Mutating a nanobody against a bacterial GreA/GreB-type protein

The target was a bacterial transcription elongation factor GreA/GreB C-terminal domain-containing protein.

Target sequence: MQTVAAVVPARARAQAKDRVELGCRVVVREARSRRAHTLTLVSPGEADPERDHISTESPLGQALLGRRLGESITIRAPIGELQYHIIEIT

Starting nanobody, numbered sequentially along the chain: QVQLVESGGRLVQTGGSLRLSCAASGDGLSRYIMGWFRQAPGKEREFVAAIDPSGDVTYYADSVAGRFTISRDNAKNTVALQMNSLKPEDTAIYYCAARRPRISPGTEPYWGQGTQVTVSS

All structures and effects on binding were computed by a structure prediction model, not measured.

Step 1 tried G28T/I103P. In the nanobody's CDR1, G28 had no steady contact, while I103 in CDR3 sat against the target's H37, L39, L60 and Y84. Predicted binding was reduced. The variant could not be placed confidently on the target, so neither mutation could be singled out.

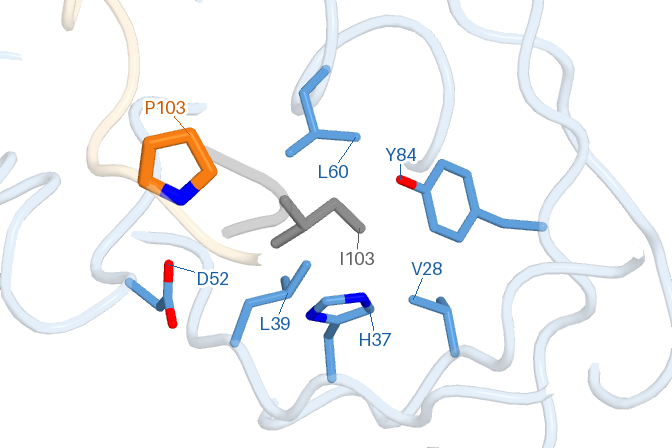
I103P near target H37, L39, L60 and Y84, with the old side chain in gray, the new one in orange and target residues in blue. Each close-up shows one of several predicted models, with close polar atoms joined by dashes; the text follows the consensus of the predictions, so the two can differ.

Step 2 paired the same proline with a CDR2 mutation, V57T/I103P. V57 had rested on target loop residues R32 and S33. The pair was predicted to be deleterious, again without a reliable pose. Threonine makes valine's shape more polar and proline restricts the backbone, but their effects could not be separated.

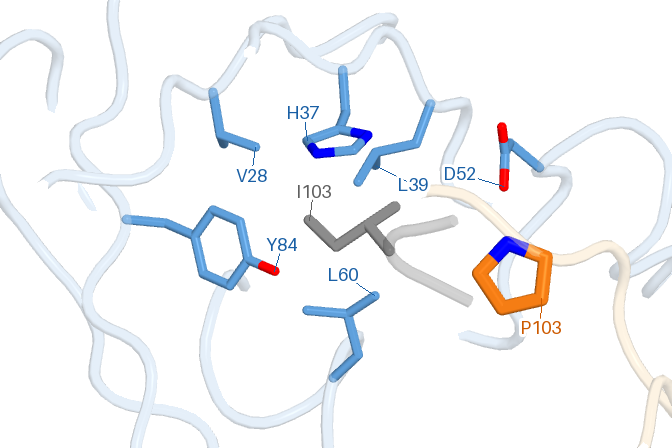
I103P near target V28, H37, L39, L60 and Y84.

Step 3 made P105L alone, at a CDR3 position with no lasting target contact. Predicted affinity was lower and the binding mode uncertain. Removing proline may have loosened this version of the loop.

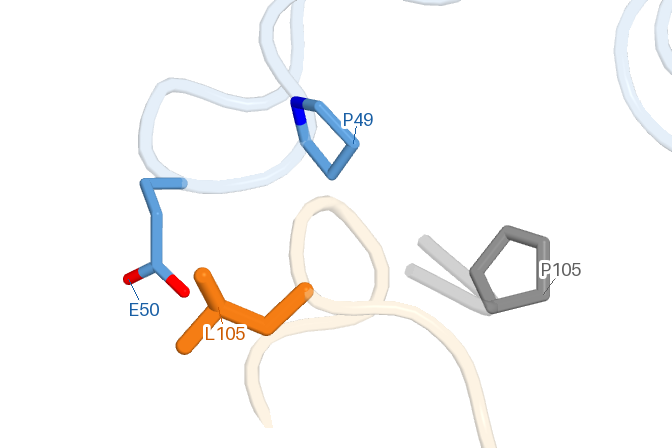
P105L beside target P49 and E50.

Step 4 tested G106I next door, where the glycine also lacked a steady contact. Predicted binding was reduced, and no dependable complex emerged. Perhaps the starting loop could not accommodate a branched side chain there.

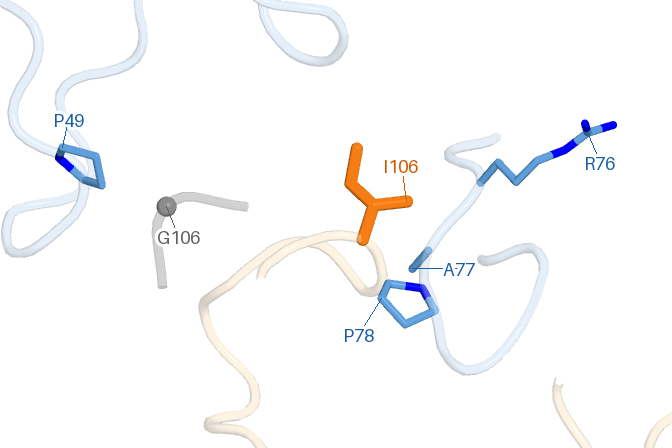
G106I near target P49, R76, A77 and P78.

Step 5 combined G28T/P101A/S104P. G28 had no regular partner, while in CDR3, P101 touched target R35 and S104 touched target P49. The combination was predicted to be deleterious. Moving a proline could have reshaped the loop, but the pose was too uncertain to tell. The starting design remained the running best.

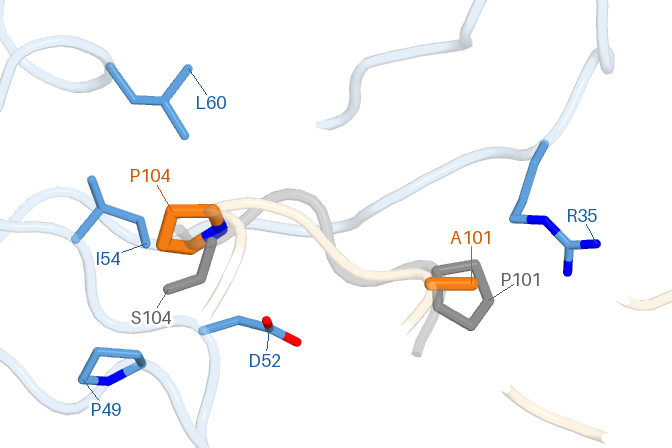
P101A and S104P near target R35, P49, D52, I54 and L60.

Step 6 introduced R99I/P105L at CDR3 positions that had not consistently touched the target. Predicted binding was improved, and this became the running best. L105 lay against target P49 and E50, while I99 only grazed target I79. The nanobody's R102 moved its salt bridge from target E50 to target D52, S104 also reached that aspartate, and Y59 met target I79. Since P105L alone had been unfavorable, R99I apparently changed what the loop could accept, though it was never tested by itself.

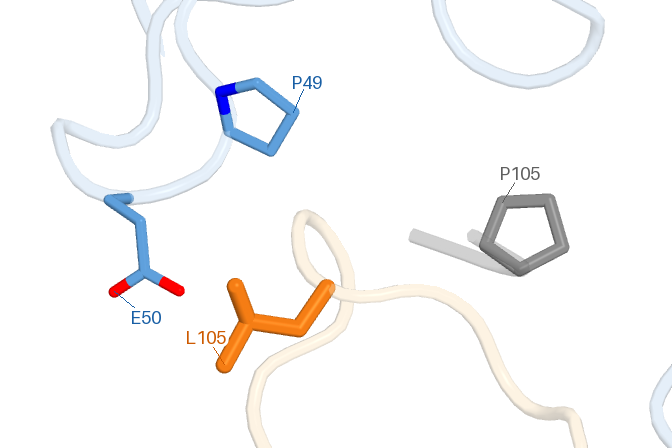
P105L with target P49 and E50.

Step 7 applied V57T alone to the running best, replacing the valine that lay against target R32 and S33. Predicted affinity was much lower, with no trustworthy pose. The two side chains are nearly the same size, so the likely cost was putting a hydroxyl where a methyl group had packed.

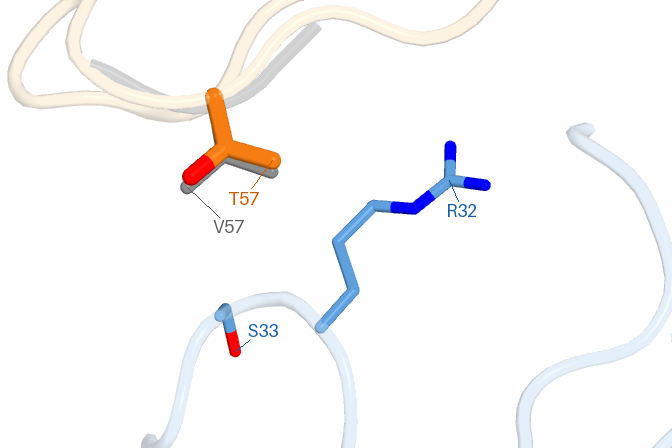
V57T beside target R32 and S33.

Step 8 tried V57W/L105G, altering both that valine and the leucine resting on target P49 and E50. The pair was predicted to be strongly deleterious and could not be positioned reliably. Tryptophan may have crowded one site, glycine may have emptied the other, or both.

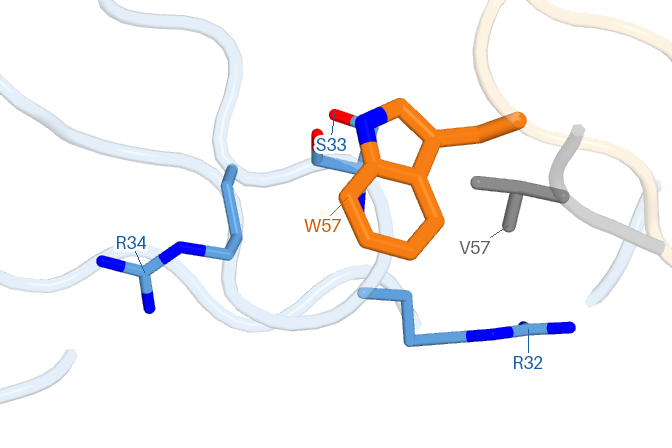
V57W near target R32, S33 and R34.

Step 9 made L29I/I99Q/P109I. L29 in CDR1 had no steady contact, I99 brushed target I79, and P109 in CDR3 lay on target P78. Predicted binding was greatly reduced, leaving the pose unresolved. A polar glutamine near that nonpolar patch or the loss of proline packing could have been responsible.

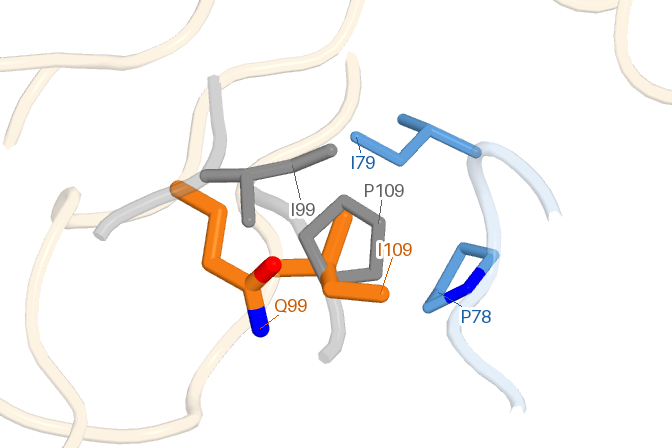
I99Q and P109I near target P78 and I79.

Step 10 tested I103P alone, where the isoleucine still contacted target H37, L39, L60 and Y84. This time predicted affinity was higher, and the proline was carried forward. It kept contact with H37, L60 and Y84, and the nanobody's I33 took over from Y59 against target I79. Proline may have steadied the loop while still offering a nonpolar surface. Steps 1 and 2 had used a different background and included other mutations, so they had not settled its value.

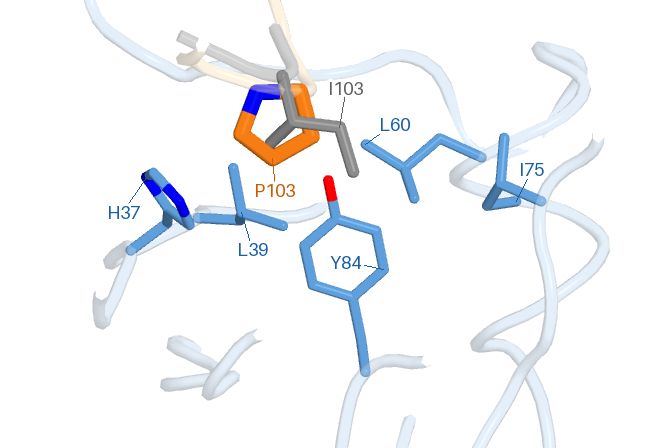
I103P among target H37, L39, L60, I75 and Y84.

Step 11 combined D52G/T58S/P101G. In CDR2, the nanobody's D52 skimmed target S33 and the T58 backbone hydrogen-bonded to target R32, while P101 lightly touched target H37 and Y84. Predicted binding was sharply reduced, with no credible placement. Serine could in principle keep a backbone bond, so added flexibility from the glycines was a plausible but untested explanation.

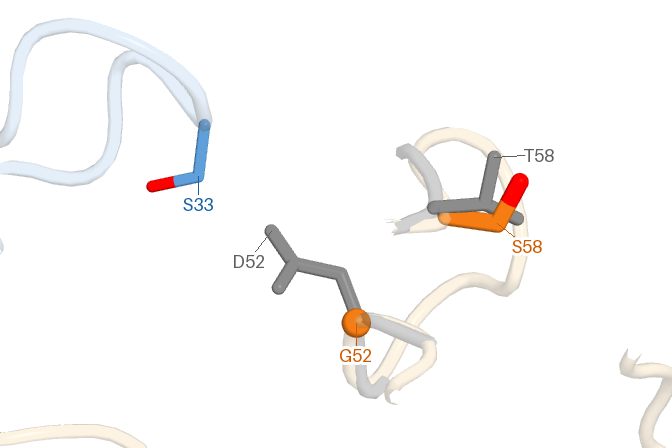
D52G and T58S near target S33.

Step 12 tried S104P. The serine had packed against target P49 and D52, hydrogen-bonding to the backbone of the former and to the aspartate. The mutation was predicted to be deleterious. P104 touched target L60 instead. Salt bridges formed from the nanobody's D52 to target R35 and from R102 to target E50, but R102 lost its bond to the E50 backbone and L105 left target P49. Consecutive prolines probably bent the loop unfavorably.

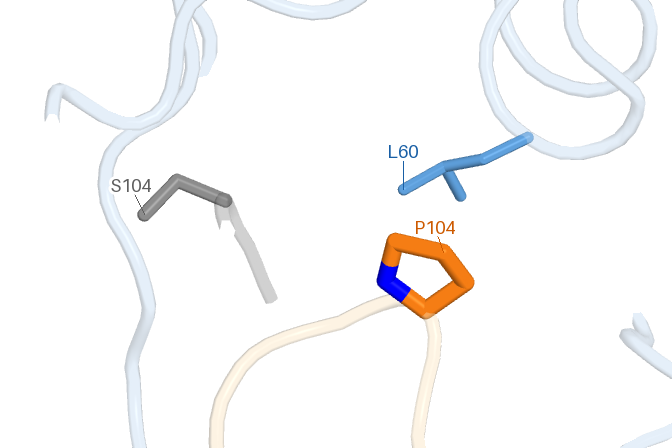
S104P with target L60.

Step 13 replaced the same serine, with its bonds to target P49 and D52, through S104H. Predicted affinity was lower. Yet histidine kept those hydrogen bonds and also reached target L39, I54 and L60, while the nanobody's R100 gained a salt bridge to target E50. R102 lost its bond to the E50 backbone, and T107 left target A77. The larger ring may have won its contacts by displacing the rest of the loop.

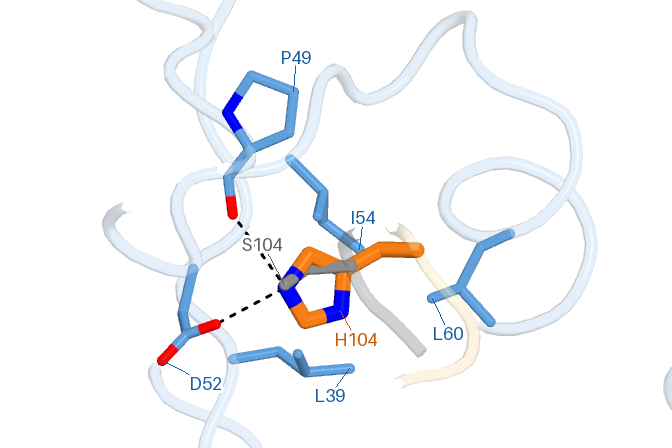
S104H among target L39, P49, D52, I54 and L60.

Step 14 made S104A/G106I, changing that hydrogen-bonding serine and a glycine that still had no steady partner. Predicted binding was greatly improved, and both mutations joined the running best. A104 kept only the contact with target P49, while I106 settled against target A77 and L82. The nanobody's R100 paired with target E50, Y59 returned to target I79, and T107 lost its packing on A77. The serine's hydrogen bonds were evidently dispensable here. Isoleucine probably added useful nonpolar burial that the loop of step 4 could not support, but the gain belonged to the pair.

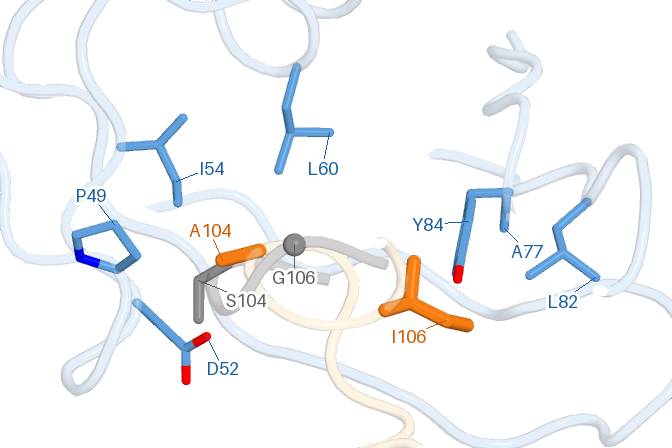
S104A and G106I with target P49, D52, I54, L60, A77, L82 and Y84.

Step 15 tried P103R/A104F. The proline had sat against target H37, L60 and Y84, and the alanine against target P49. Predicted affinity was far lower, and no convincing pose was found. A charge on a largely nonpolar surface and a bulky ring beside it were both plausible causes.

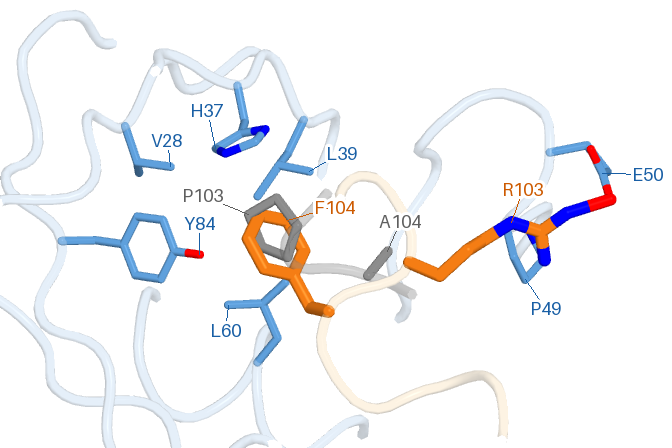
P103R and A104F near target H37, L39, P49, L60 and Y84.

Step 16 introduced L29I/T107D/E108K. L29 and the CDR3 residue E108 had no stable contacts, and T107 only brushed target R76, A77 and P78. The combination was predicted to be beneficial and became the running best. D107 merely grazed target P78, and neither I29 nor K108 gained a steady partner, so the contacts did not explain the improvement.

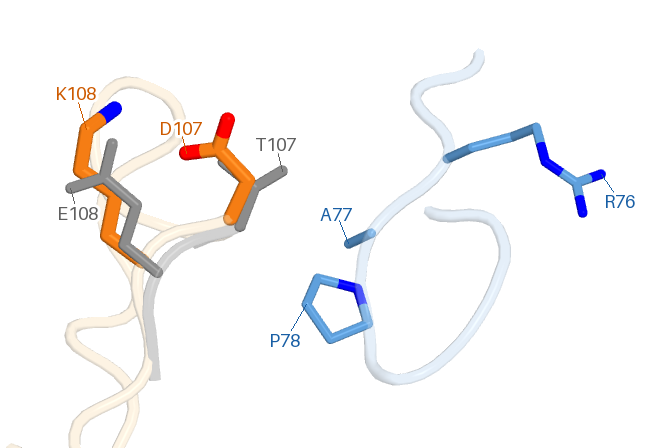
T107D and E108K near target R76, A77 and P78.

Step 17 tested P103L/I106G. P103 had been touching target H37, L39, L60 and Y84, and I106 target A77 and L82. The pair was predicted to be strongly deleterious. L103 kept most of the proline's partners and added a backbone hydrogen bond to H37, but G106 had no steady contact. The nanobody's Y59 gained contacts with target E30 and L82, while I33 left target I79. Lost packing at 106 and a more flexible loop were likely causes, though neither mutation was isolated.

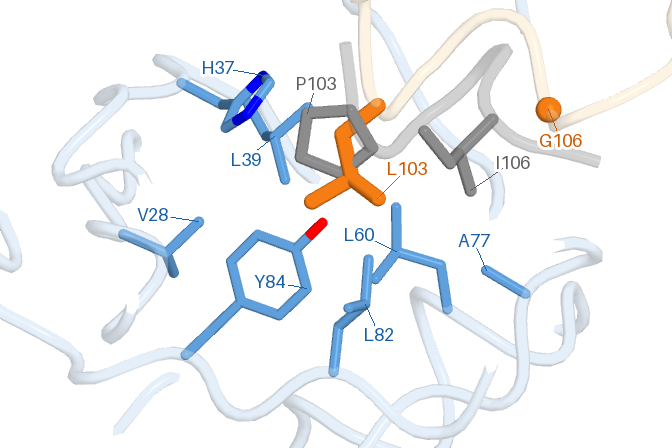
P103L and I106G with target H37, L39, L60, A77, L82 and Y84.

The best design overall came from step 16 and carried L29I/R99I/I103P/S104A/P105L/G106I/T107D/E108K. Its interface was modelled confidently, and its predicted affinity was much higher than that of the start.

Final sequence: QVQLVESGGRLVQTGGSLRLSCAASGDGISRYIMGWFRQAPGKEREFVAAIDPSGDVTYYADSVAGRFTISRDNAKNTVALQMNSLKPEDTAIYYCAAIRPRPALIDKPYWGQGTQVTVSS

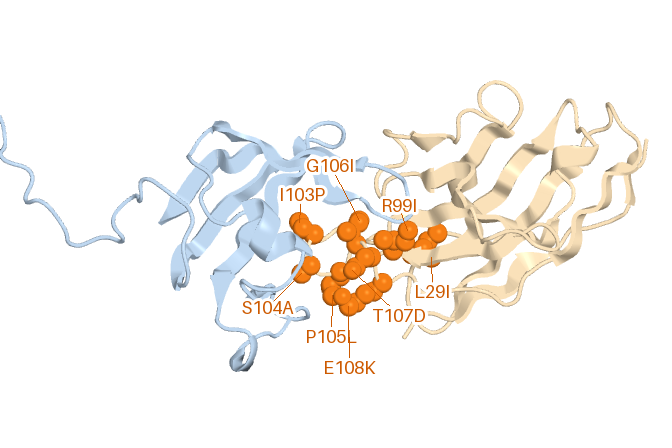
The whole final complex, with the target in pale blue, the nanobody in pale orange and side chains that differ from the start as orange spheres.

For this target, the predictions favored a largely nonpolar CDR3 stretch: proline at 103 against target H37, L39, L60 and Y84, a small alanine at 104 against P49, leucine at 105 against P49 and E50, and isoleucine at 106 against A77 and L82. Beside it, the nanobody's R100 and R102 supplied positive charge for target E50 and D52, and its own D52 paired with target R35. Target P78 and I79 were covered by the nanobody's nonpolar and aromatic I33, A50, Y59, P109 and framework F37 and F47. Target R32 was met by V57, Y59 and the T58 backbone.

The predictions disfavored threonine at 57 and proline or histidine at 104. Tryptophan at 57, arginine or leucine at 103, phenylalanine at 104 and glycine at 105 or 106 also looked worth avoiding, though that evidence came from combinations or from the starting loop. Above all, the favored residues at 103, 105 and 106 each appeared first in an unfavorable variant, so the predictions supported treating this loop as a unit and retesting mutations once their neighbors had changed.